# Interface changes in a nanobody against anthranilate phosphoribosyltransferase

The target was anthranilate phosphoribosyltransferase from Betaproteobacteria.

Target sequence: MNDKTVKDAFMEVVVNQLETGDPPETKATLERLMAAGHSNSEAMQLIAAVARNEMQAMLSMGRAFDNARYAKLLAKLPQLD

Starting nanobody, numbered sequentially along the chain: QVQLQESGGGLVQAGGSLRLSCAASGTNFSENIMGWYRQAPGKEREFVAAILPGGETFYADSVKGRFTISRDNAKNTVYLQMNSLKPEDTAVYYCAVILMVRLSDVRVAYWGQGTQVTVSS

Predicted complex (target, then binder):
Amino acid sequence: MNDKTVKDAFMEVVVNQLETGDPPETKATLERLMAAGHSNSEAMQLIAAVARNEMQAMLSMGRAFDNARYAKLLAKLPQLD
Amino acid sequence: QVQLQESGGGLVQAGGSLRLSCAASGTNFSENIMGWYRQAPGKEREFVAAILPGGETFYADSVKGRFTISRDNAKNTVYLQMNSLKPEDTAVYYCAVILMVRLSDVRVAYWGQGTQVTVSS
Repeated sequence: MNDKTVKDAFMEVVVNQLETGDPPETKATLERLMAAGHSNSEAMQLIAAVARNEMQAMLSMGRAFDNARYAKLLAKLPQLD
Repeated sequence: QVQLQESGGGLVQAGGSLRLSCAASGTNFSENIMGWYRQAPGKEREFVAAILPGGETFYADSVKGRFTISRDNAKNTVYLQMNSLKPEDTAVYYCAVILMVRLSDVRVAYWGQGTQVTVSS
């Protein structure tokens, strides 16, 4: 286990969202960020940060995934709360 | 078969510390999200802490600043260092393997048998 082999679970979550179209806001957000000048890699990393923060909130508060909340956070990118 | 064996529980005075260990076998430990949950008498099992393969950690609000989760991939072991213990921390503590396929589907795949932590006032 080292830096070269470390898996980024949240990048995988974002890839899954894009592949499934669920939620649809993930692809829309990626396209918006790239249209605004972010690279694909940078936009993907911003979305992954939202996914990470949402998992933290779900675990720390014991709440279920809320698609509307997630969509609102994505709409604020590149601003992270 | 996946097996999770907790140890390190016991009786401790309020303000004290304990360190829990969980040895894992039958799984590719270094690729797993590992976690700790706890269940107090008469309550639902609740999340305490998790650690990702890359080392990032997550904590319940009630334990932030007092508990530290860590892992030793060479020993297939996850730890929970519990400091500044309070009577409300009294519970059976369970080691867990957490699956996260997507944000809408985060669940525990495997549970340990539990270790009792009792904090007296």

None of these binders was made or assayed, and all structures and binding effects are computed predictions.

Variant 1. The binder changes were F to D at position 58 (CDR2) and L to M at position 103 (CDR3). F58 had rested against target F10, R52, Q56 and L59, and L103 against target A51, E54, F65 and Y70. The pair seemed to diminish predicted affinity sharply, so the starting design remained the template. No reliable binding mode emerged, plausibly because a charge had replaced a well-packed ring, although either change could have contributed.

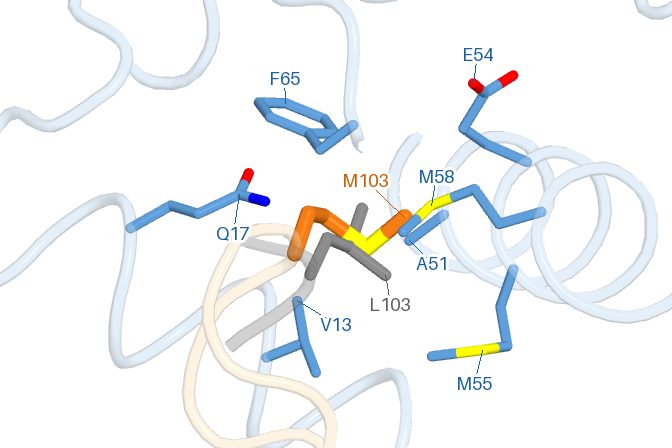
L to M at position 103 is shown near target A51, E54 and F65, with the old side chain gray, the new one orange and target residues blue. The close-ups each come from a single predicted structure, whose polar contacts are dashed; only those that persist from model to model count as bonds in the text.

Variant 2. S to D at position 30 altered a CDR1 residue with no persistent target contact. Against the template, it likely tied on predicted binding. The aspartate also found no steady partner, suggesting that this position lay outside the interface.

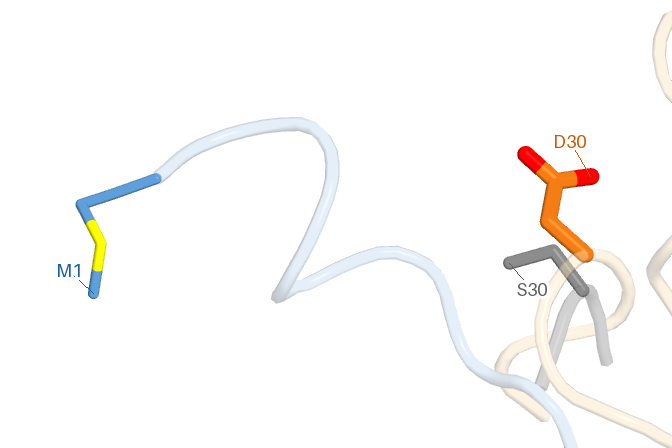
S to D at position 30 is shown with target M1.

Variant 3. F to D at position 58 was paired with S to R at position 104 (CDR3). F58 had contacted target F10, R52, Q56 and L59, and S104 target F65. With these changes, modelled binding weakened. The binder could not be placed with confidence, and the aspartate shared with variant 1 was a plausible cause.

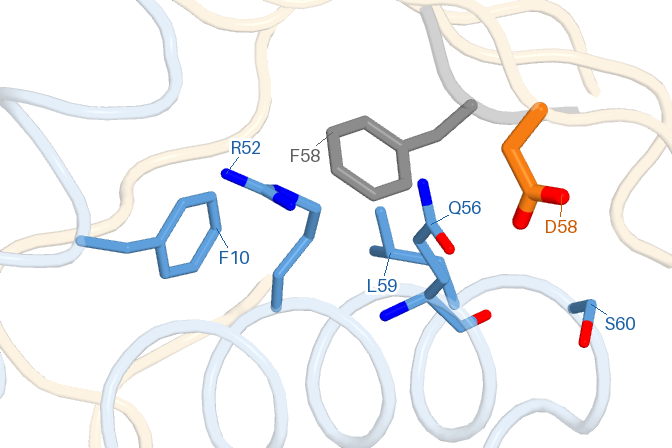
F to D at position 58 is shown among target F10, R52, Q56 and L59.

Variant 4. CDR2 received G to R at position 54 and E to D at position 56. G54 had grazed target V6, while E56 had packed against target R52 and formed a salt bridge with it. The changes seemed to leave predicted affinity intact. R54 hydrogen-bonded to the target K7 backbone, leaned on target D8 and paired with the charge of target E12. The shorter D56 kept the salt bridge but lost the packing, so gains and losses may have cancelled.

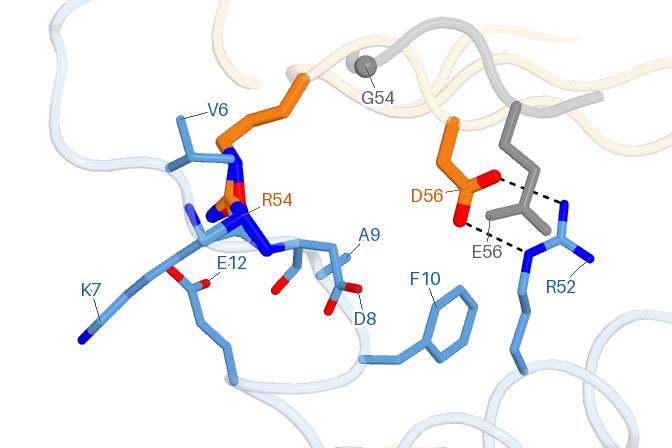
G to R at position 54 and E to D at position 56 are shown with target K7, D8, E12 and R52.

Variant 5. F to D at position 58 accompanied L to Y at position 103. The old residues had covered the target patches around F10 and F65, respectively. Against the template, the pair likely lost heavily on predicted binding. No dependable complex was obtained, perhaps because two largely hydrophobic contacts were disturbed at once.

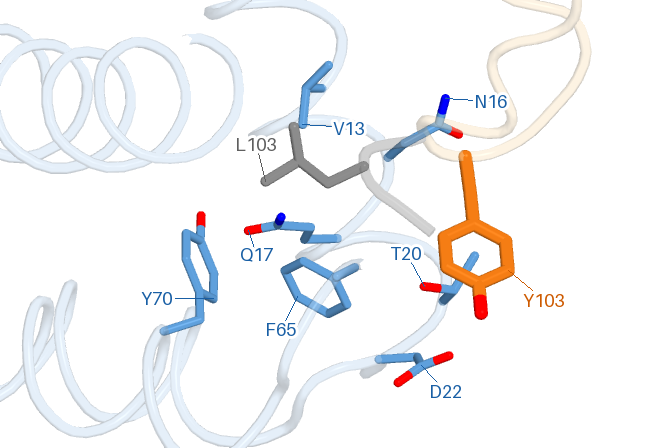
L to Y at position 103 is shown near target V13, F65 and Y70, with the variant laid onto the earlier design's pose.

Variant 6. The changes were S to T at position 30 and V to I at position 101 (CDR3). S30 had lacked a steady partner, and V101 had only brushed target V13 and N16. With both changes, computed binding held steady. I101 just reached target N16, and both conservative substitutions probably lay too far out to matter.

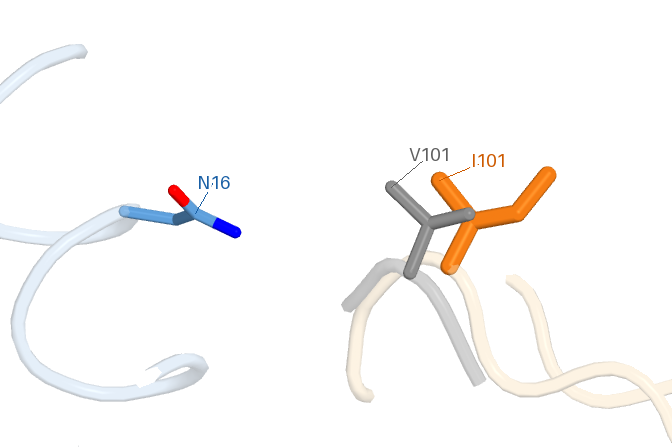
V to I at position 101 is shown beside target N16.

Variant 7. V to I at position 101 was made alone, replacing the valine that skimmed target V13 and N16. It seemed to leave predicted affinity unchanged. The isoleucine made no lasting contact, so its extra carbon apparently had nothing to fill.

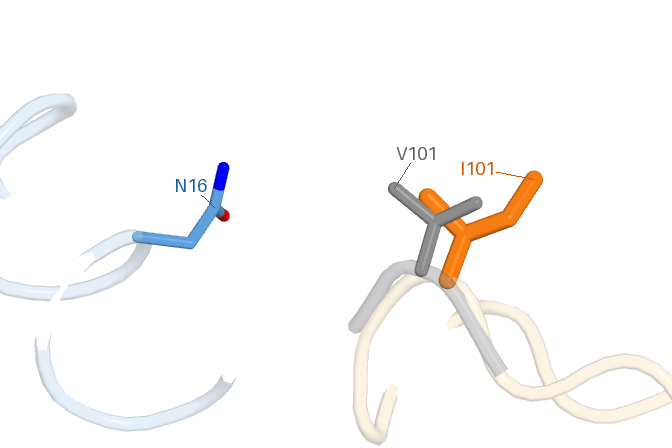
The single change of V to I at position 101 is shown with target N16.

Variant 8. F to S at position 58 was combined with L to H at position 103. F58 had lain on target F10, R52, Q56 and L59, and L103 on target A51, E54, F65 and Y70. Against the template, the variant likely lost by a wide margin on modelled binding. Its placement was uncertain, consistent with polar side chains being poor substitutes for hydrophobic packing.

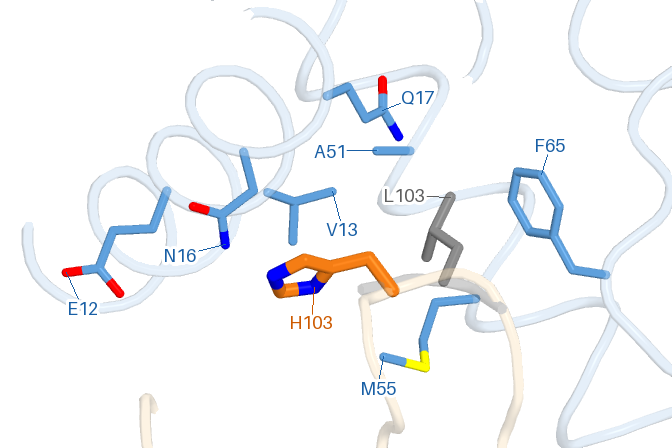
L to H at position 103 is shown among target V13, A51, M55 and F65.

Variant 9. CDR2 received F to L at position 58 and Y to H at position 59. F58 had touched target F10, R52, Q56 and L59, and the Y59 backbone had hydrogen-bonded to target Q56. With these changes, predicted binding stayed about level. L58 packed against target R52 and M55, while H59 only grazed target Q56. Binder L52 gained contact with target A9, and the binder T57 backbone bonded to target R52, possibly offsetting the losses.

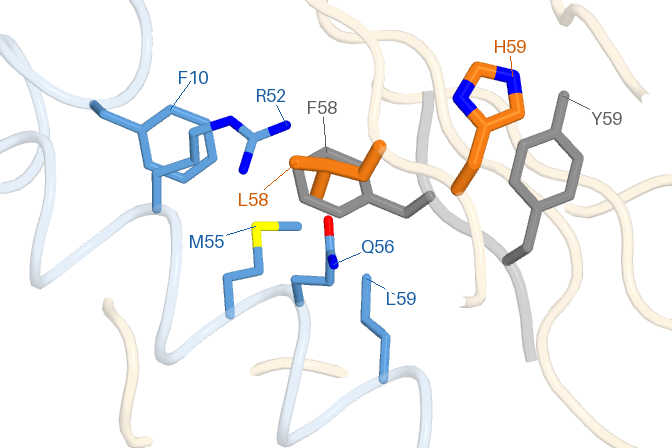
F to L at position 58 and Y to H at position 59 are shown with target R52, M55 and Q56.

Variant 10. G to N at position 54 came with V to L at position 106 (CDR3). The old residues had made glancing contact with target V6 and M58, respectively. The pair seemed to enhance predicted affinity and became the template. N54 settled against target V6, L106 reached target M55, M58 and L59, and binder F58 and L103 both gained target M55. The longer leucine probably filled out a hydrophobic surface, although neither change was tried alone.

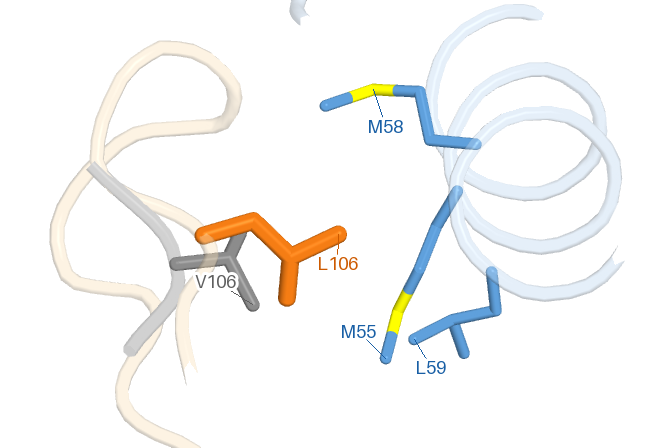
V to L at position 106 is shown with target M55, M58 and L59.

Variant 11. The changes were F to Y at position 58 and V to Q at position 101. In the new template, F58 contacted target F10, R52, M55 and Q56, and V101 brushed target V13. With this pair, computed binding weakened. Y58 retained only target M55 and Q56, and Q101 stayed peripheral. Binder E56 lost its packing against target R52, and binder Y59 its bond to target Q56, suggesting that CDR2 had shifted.

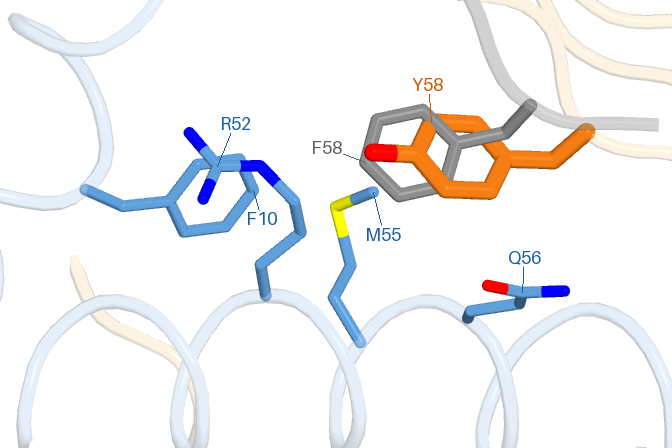
F to Y at position 58 is shown among target F10, R52, M55 and Q56.

Variant 12. CDR3 received L to I at position 103 and L to F at position 106. L103 had sat among target V13, A51, E54, M55, F65 and Y70, and L106 against target M55, M58 and L59. The changes seemed to diminish predicted affinity. I103 exchanged target E54 for M58, which F106 no longer reached, while binder D61 gained a backbone hydrogen bond with target S60 and binder M100 met target A9. These contacts did not clearly explain the loss.

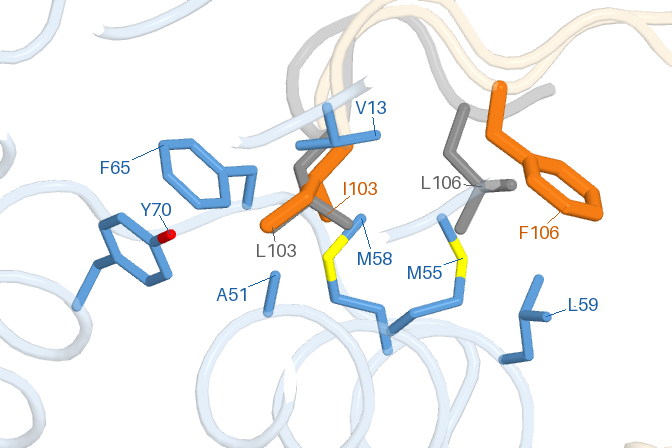
L to I at position 103 and L to F at position 106 are shown with target M55, M58, L59 and F65.

Variant 13. F to Y at position 58 was made alone, on the ring contacting target F10, R52, M55 and Q56. Against the template, it likely lost on predicted binding. Y58 gave up target F10 and R52, and binder E56 again stopped packing against target R52. The added hydroxyl was therefore enough to cause a loss, presumably because the site had no suitable room or partner for it.

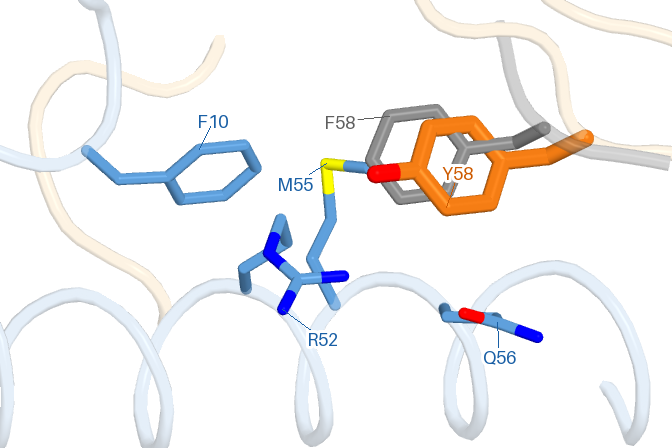
The single change of F to Y at position 58 is shown with target F10, R52, M55 and Q56.

Variant 14. F to Y at position 58 was joined by L to Y at position 103. The old residues had shared target M55 and covered the patches around target F10 and F65, respectively. With both tyrosines, modelled binding weakened greatly. No convincing binding mode remained. The loss exceeded that of variant 13, suggesting that tyrosine was too bulky or polar for the leucine's site.

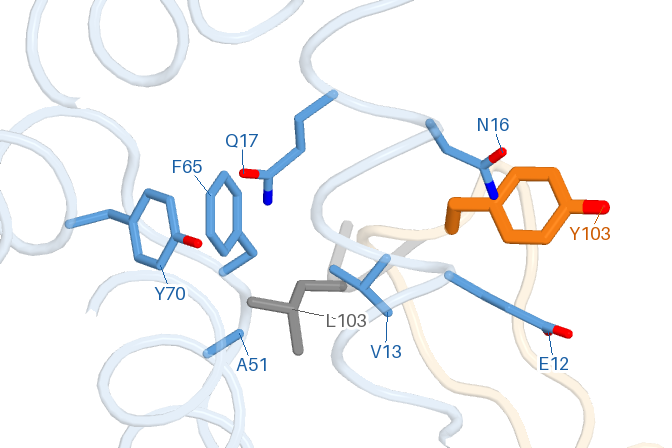
L to Y at position 103 is shown near target V13, A51, F65 and Y70, with the variant superposed on the earlier design's pose.

Variant 15. P to M at position 53 (CDR2) accompanied L to Y at position 103. P53 had grazed target V6, and L103 had contacted target V13, A51, E54, M55, F65 and Y70. The pair seemed to diminish predicted affinity severely. M53 met target A9, while Y103 hydrogen-bonded to target D22 and lay against target D22, P23 and F65. The tyrosine had apparently left the hydrophobic pocket, and its new bond did not compensate.

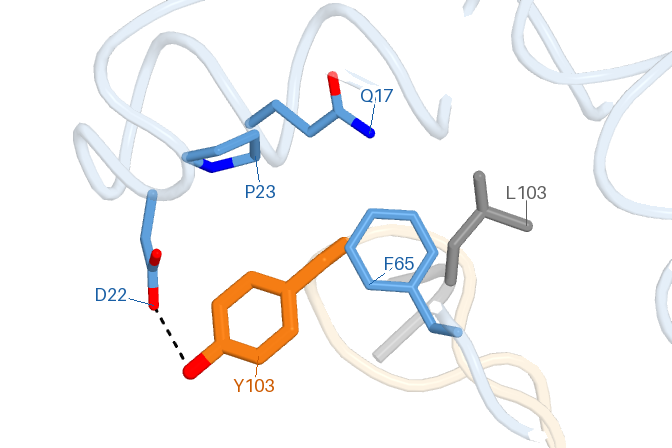
L to Y at position 103 is shown with target D22, P23 and F65, with the old binder laid onto the new pose.

Variant 16. The changes were I to V at position 33 (CDR1) and L to Y at position 52 (CDR2). I33 had skimmed target M55, and L52 had rested on target F10. Against the template, the pair likely lost on computed binding. Neither new residue held a steady contact, and the binder Y59 backbone lost its bond to target Q56. The larger tyrosine may not have fitted beside target F10, although its effect was not isolated.

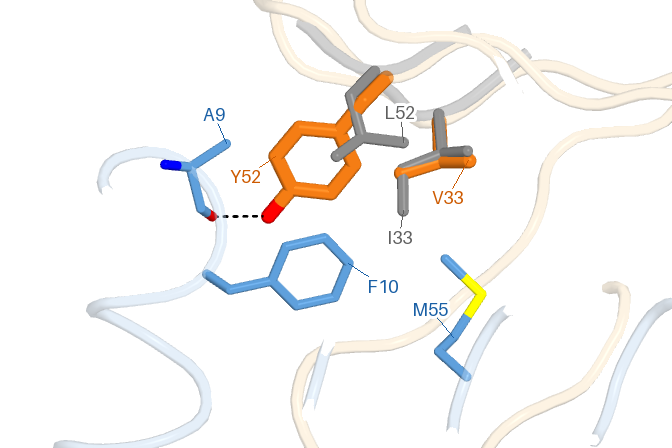
L to Y at position 52 and I to V at position 33 are shown with target A9, F10 and M55.

Variant 17. V to P at position 101 replaced a residue in marginal contact with target V13. With proline, predicted binding improved, and the variant became the template. P101 had no steady target partner, while binder L103 gained target M58 and binder M100 lost target F10. The contacts alone did not explain the gain, but proline may have stiffened CDR3 in a favorable shape.

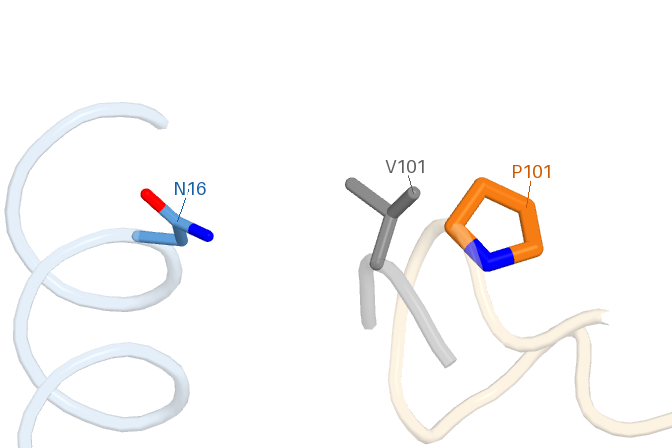
V to P at position 101 is shown beside target N16.

Variant 18. CDR2 received P to S at position 53 and E to Y at position 56. P53 had no persistent contact, whereas E56 lay against target V6, F10 and R52, forming a salt bridge with the last. The pair seemed to enhance predicted affinity and became the template. S53 stayed off the target, while Y56 kept the packing, added target A9 and hydrogen-bonded to target R52. Binder N54 gained packing and a hydrogen bond at the target A9 backbone, and binder L103 picked up target V13. Broader aromatic packing may have outweighed the lost salt bridge, or removing proline may have let the loop adjust.

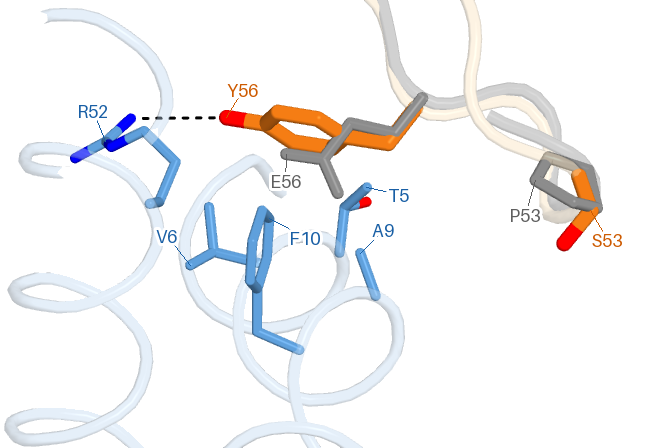
E to Y at position 56 and P to S at position 53 are shown with target V6, A9, F10 and R52.

Variant 19. N to A at position 54 was paired with Y to E at position 56. N54 had bonded to the target A9 backbone, and Y56 had covered target V6, A9, F10 and R52. Against the template, the pair likely lost on modelled binding. A54 only brushed target K7, and E56 restored the salt bridge to target R52, which also bonded to the binder T57 backbone. Binder R102 lost its salt bridge with target D22, and binder L103 lost target V13. The restored charge pair apparently could not make up for these losses.

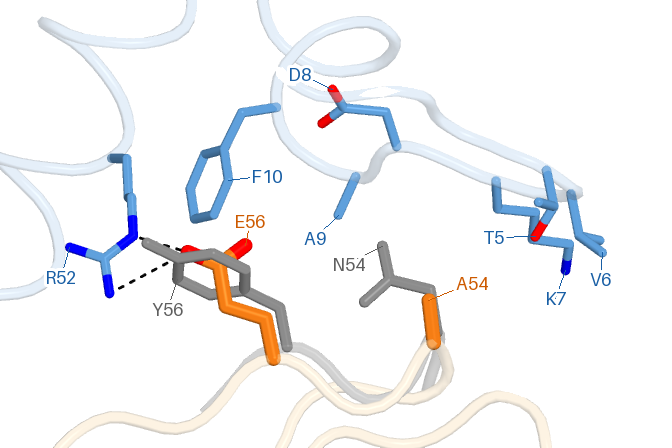
Y to E at position 56 and N to A at position 54 are shown with target K7, A9, F10 and R52.

The best design overall was variant 18, predicted to bind far better than the starting nanobody, with a confidently modelled interface. It carried P to S at position 53, G to N at position 54, E to Y at position 56, V to P at position 101 and V to L at position 106.

Final sequence: QVQLQESGGGLVQAGGSLRLSCAASGTNFSENIMGWYRQAPGKEREFVAAILSNGYTFYADSVKGRFTISRDNAKNTVYLQMNSLKPEDTAVYYCAVILMPRLSDLRVAYWGQGTQVTVSS

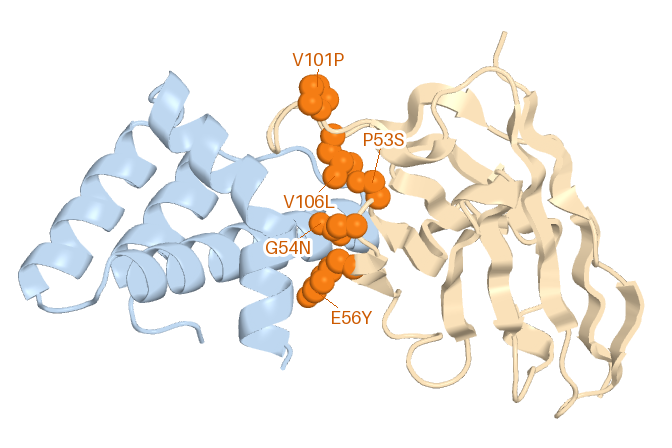
The final complex is shown with the target pale blue, the binder pale orange and the side chains that differ from the start as orange spheres.

The predictions favored a binder that covered the target's helical surface with closely fitted hydrophobic side chains. Binder F58, L103 and L106 converged on target M55, with F58 extending to target F10 and R52, L103 to target A51, F65 and Y70, and L106 to target L59. Binder F47, L52, M100 and S104 completed the packing. Position 58 suited phenylalanine, with leucine tolerated alongside H59, while every variant that replaced L103 fared worse, always together with a second change.

Around this core, the predictions favored binder N54 bonding to the target A9 backbone and an aromatic Y56, accompanied by S53, spanning target V6 to R52. The best design also held a bond from the binder Y59 backbone to target Q56 and a salt bridge from binder R102 to target D22. Proline was preferred at position 101 despite making no steady contact, whereas position 30 appeared indifferent. The predictions argued against charged or hydroxyl-bearing residues at binder position 58, bulky polar rings at position 103 and, less certainly, aromatic replacements for the leucines at positions 52 and 106.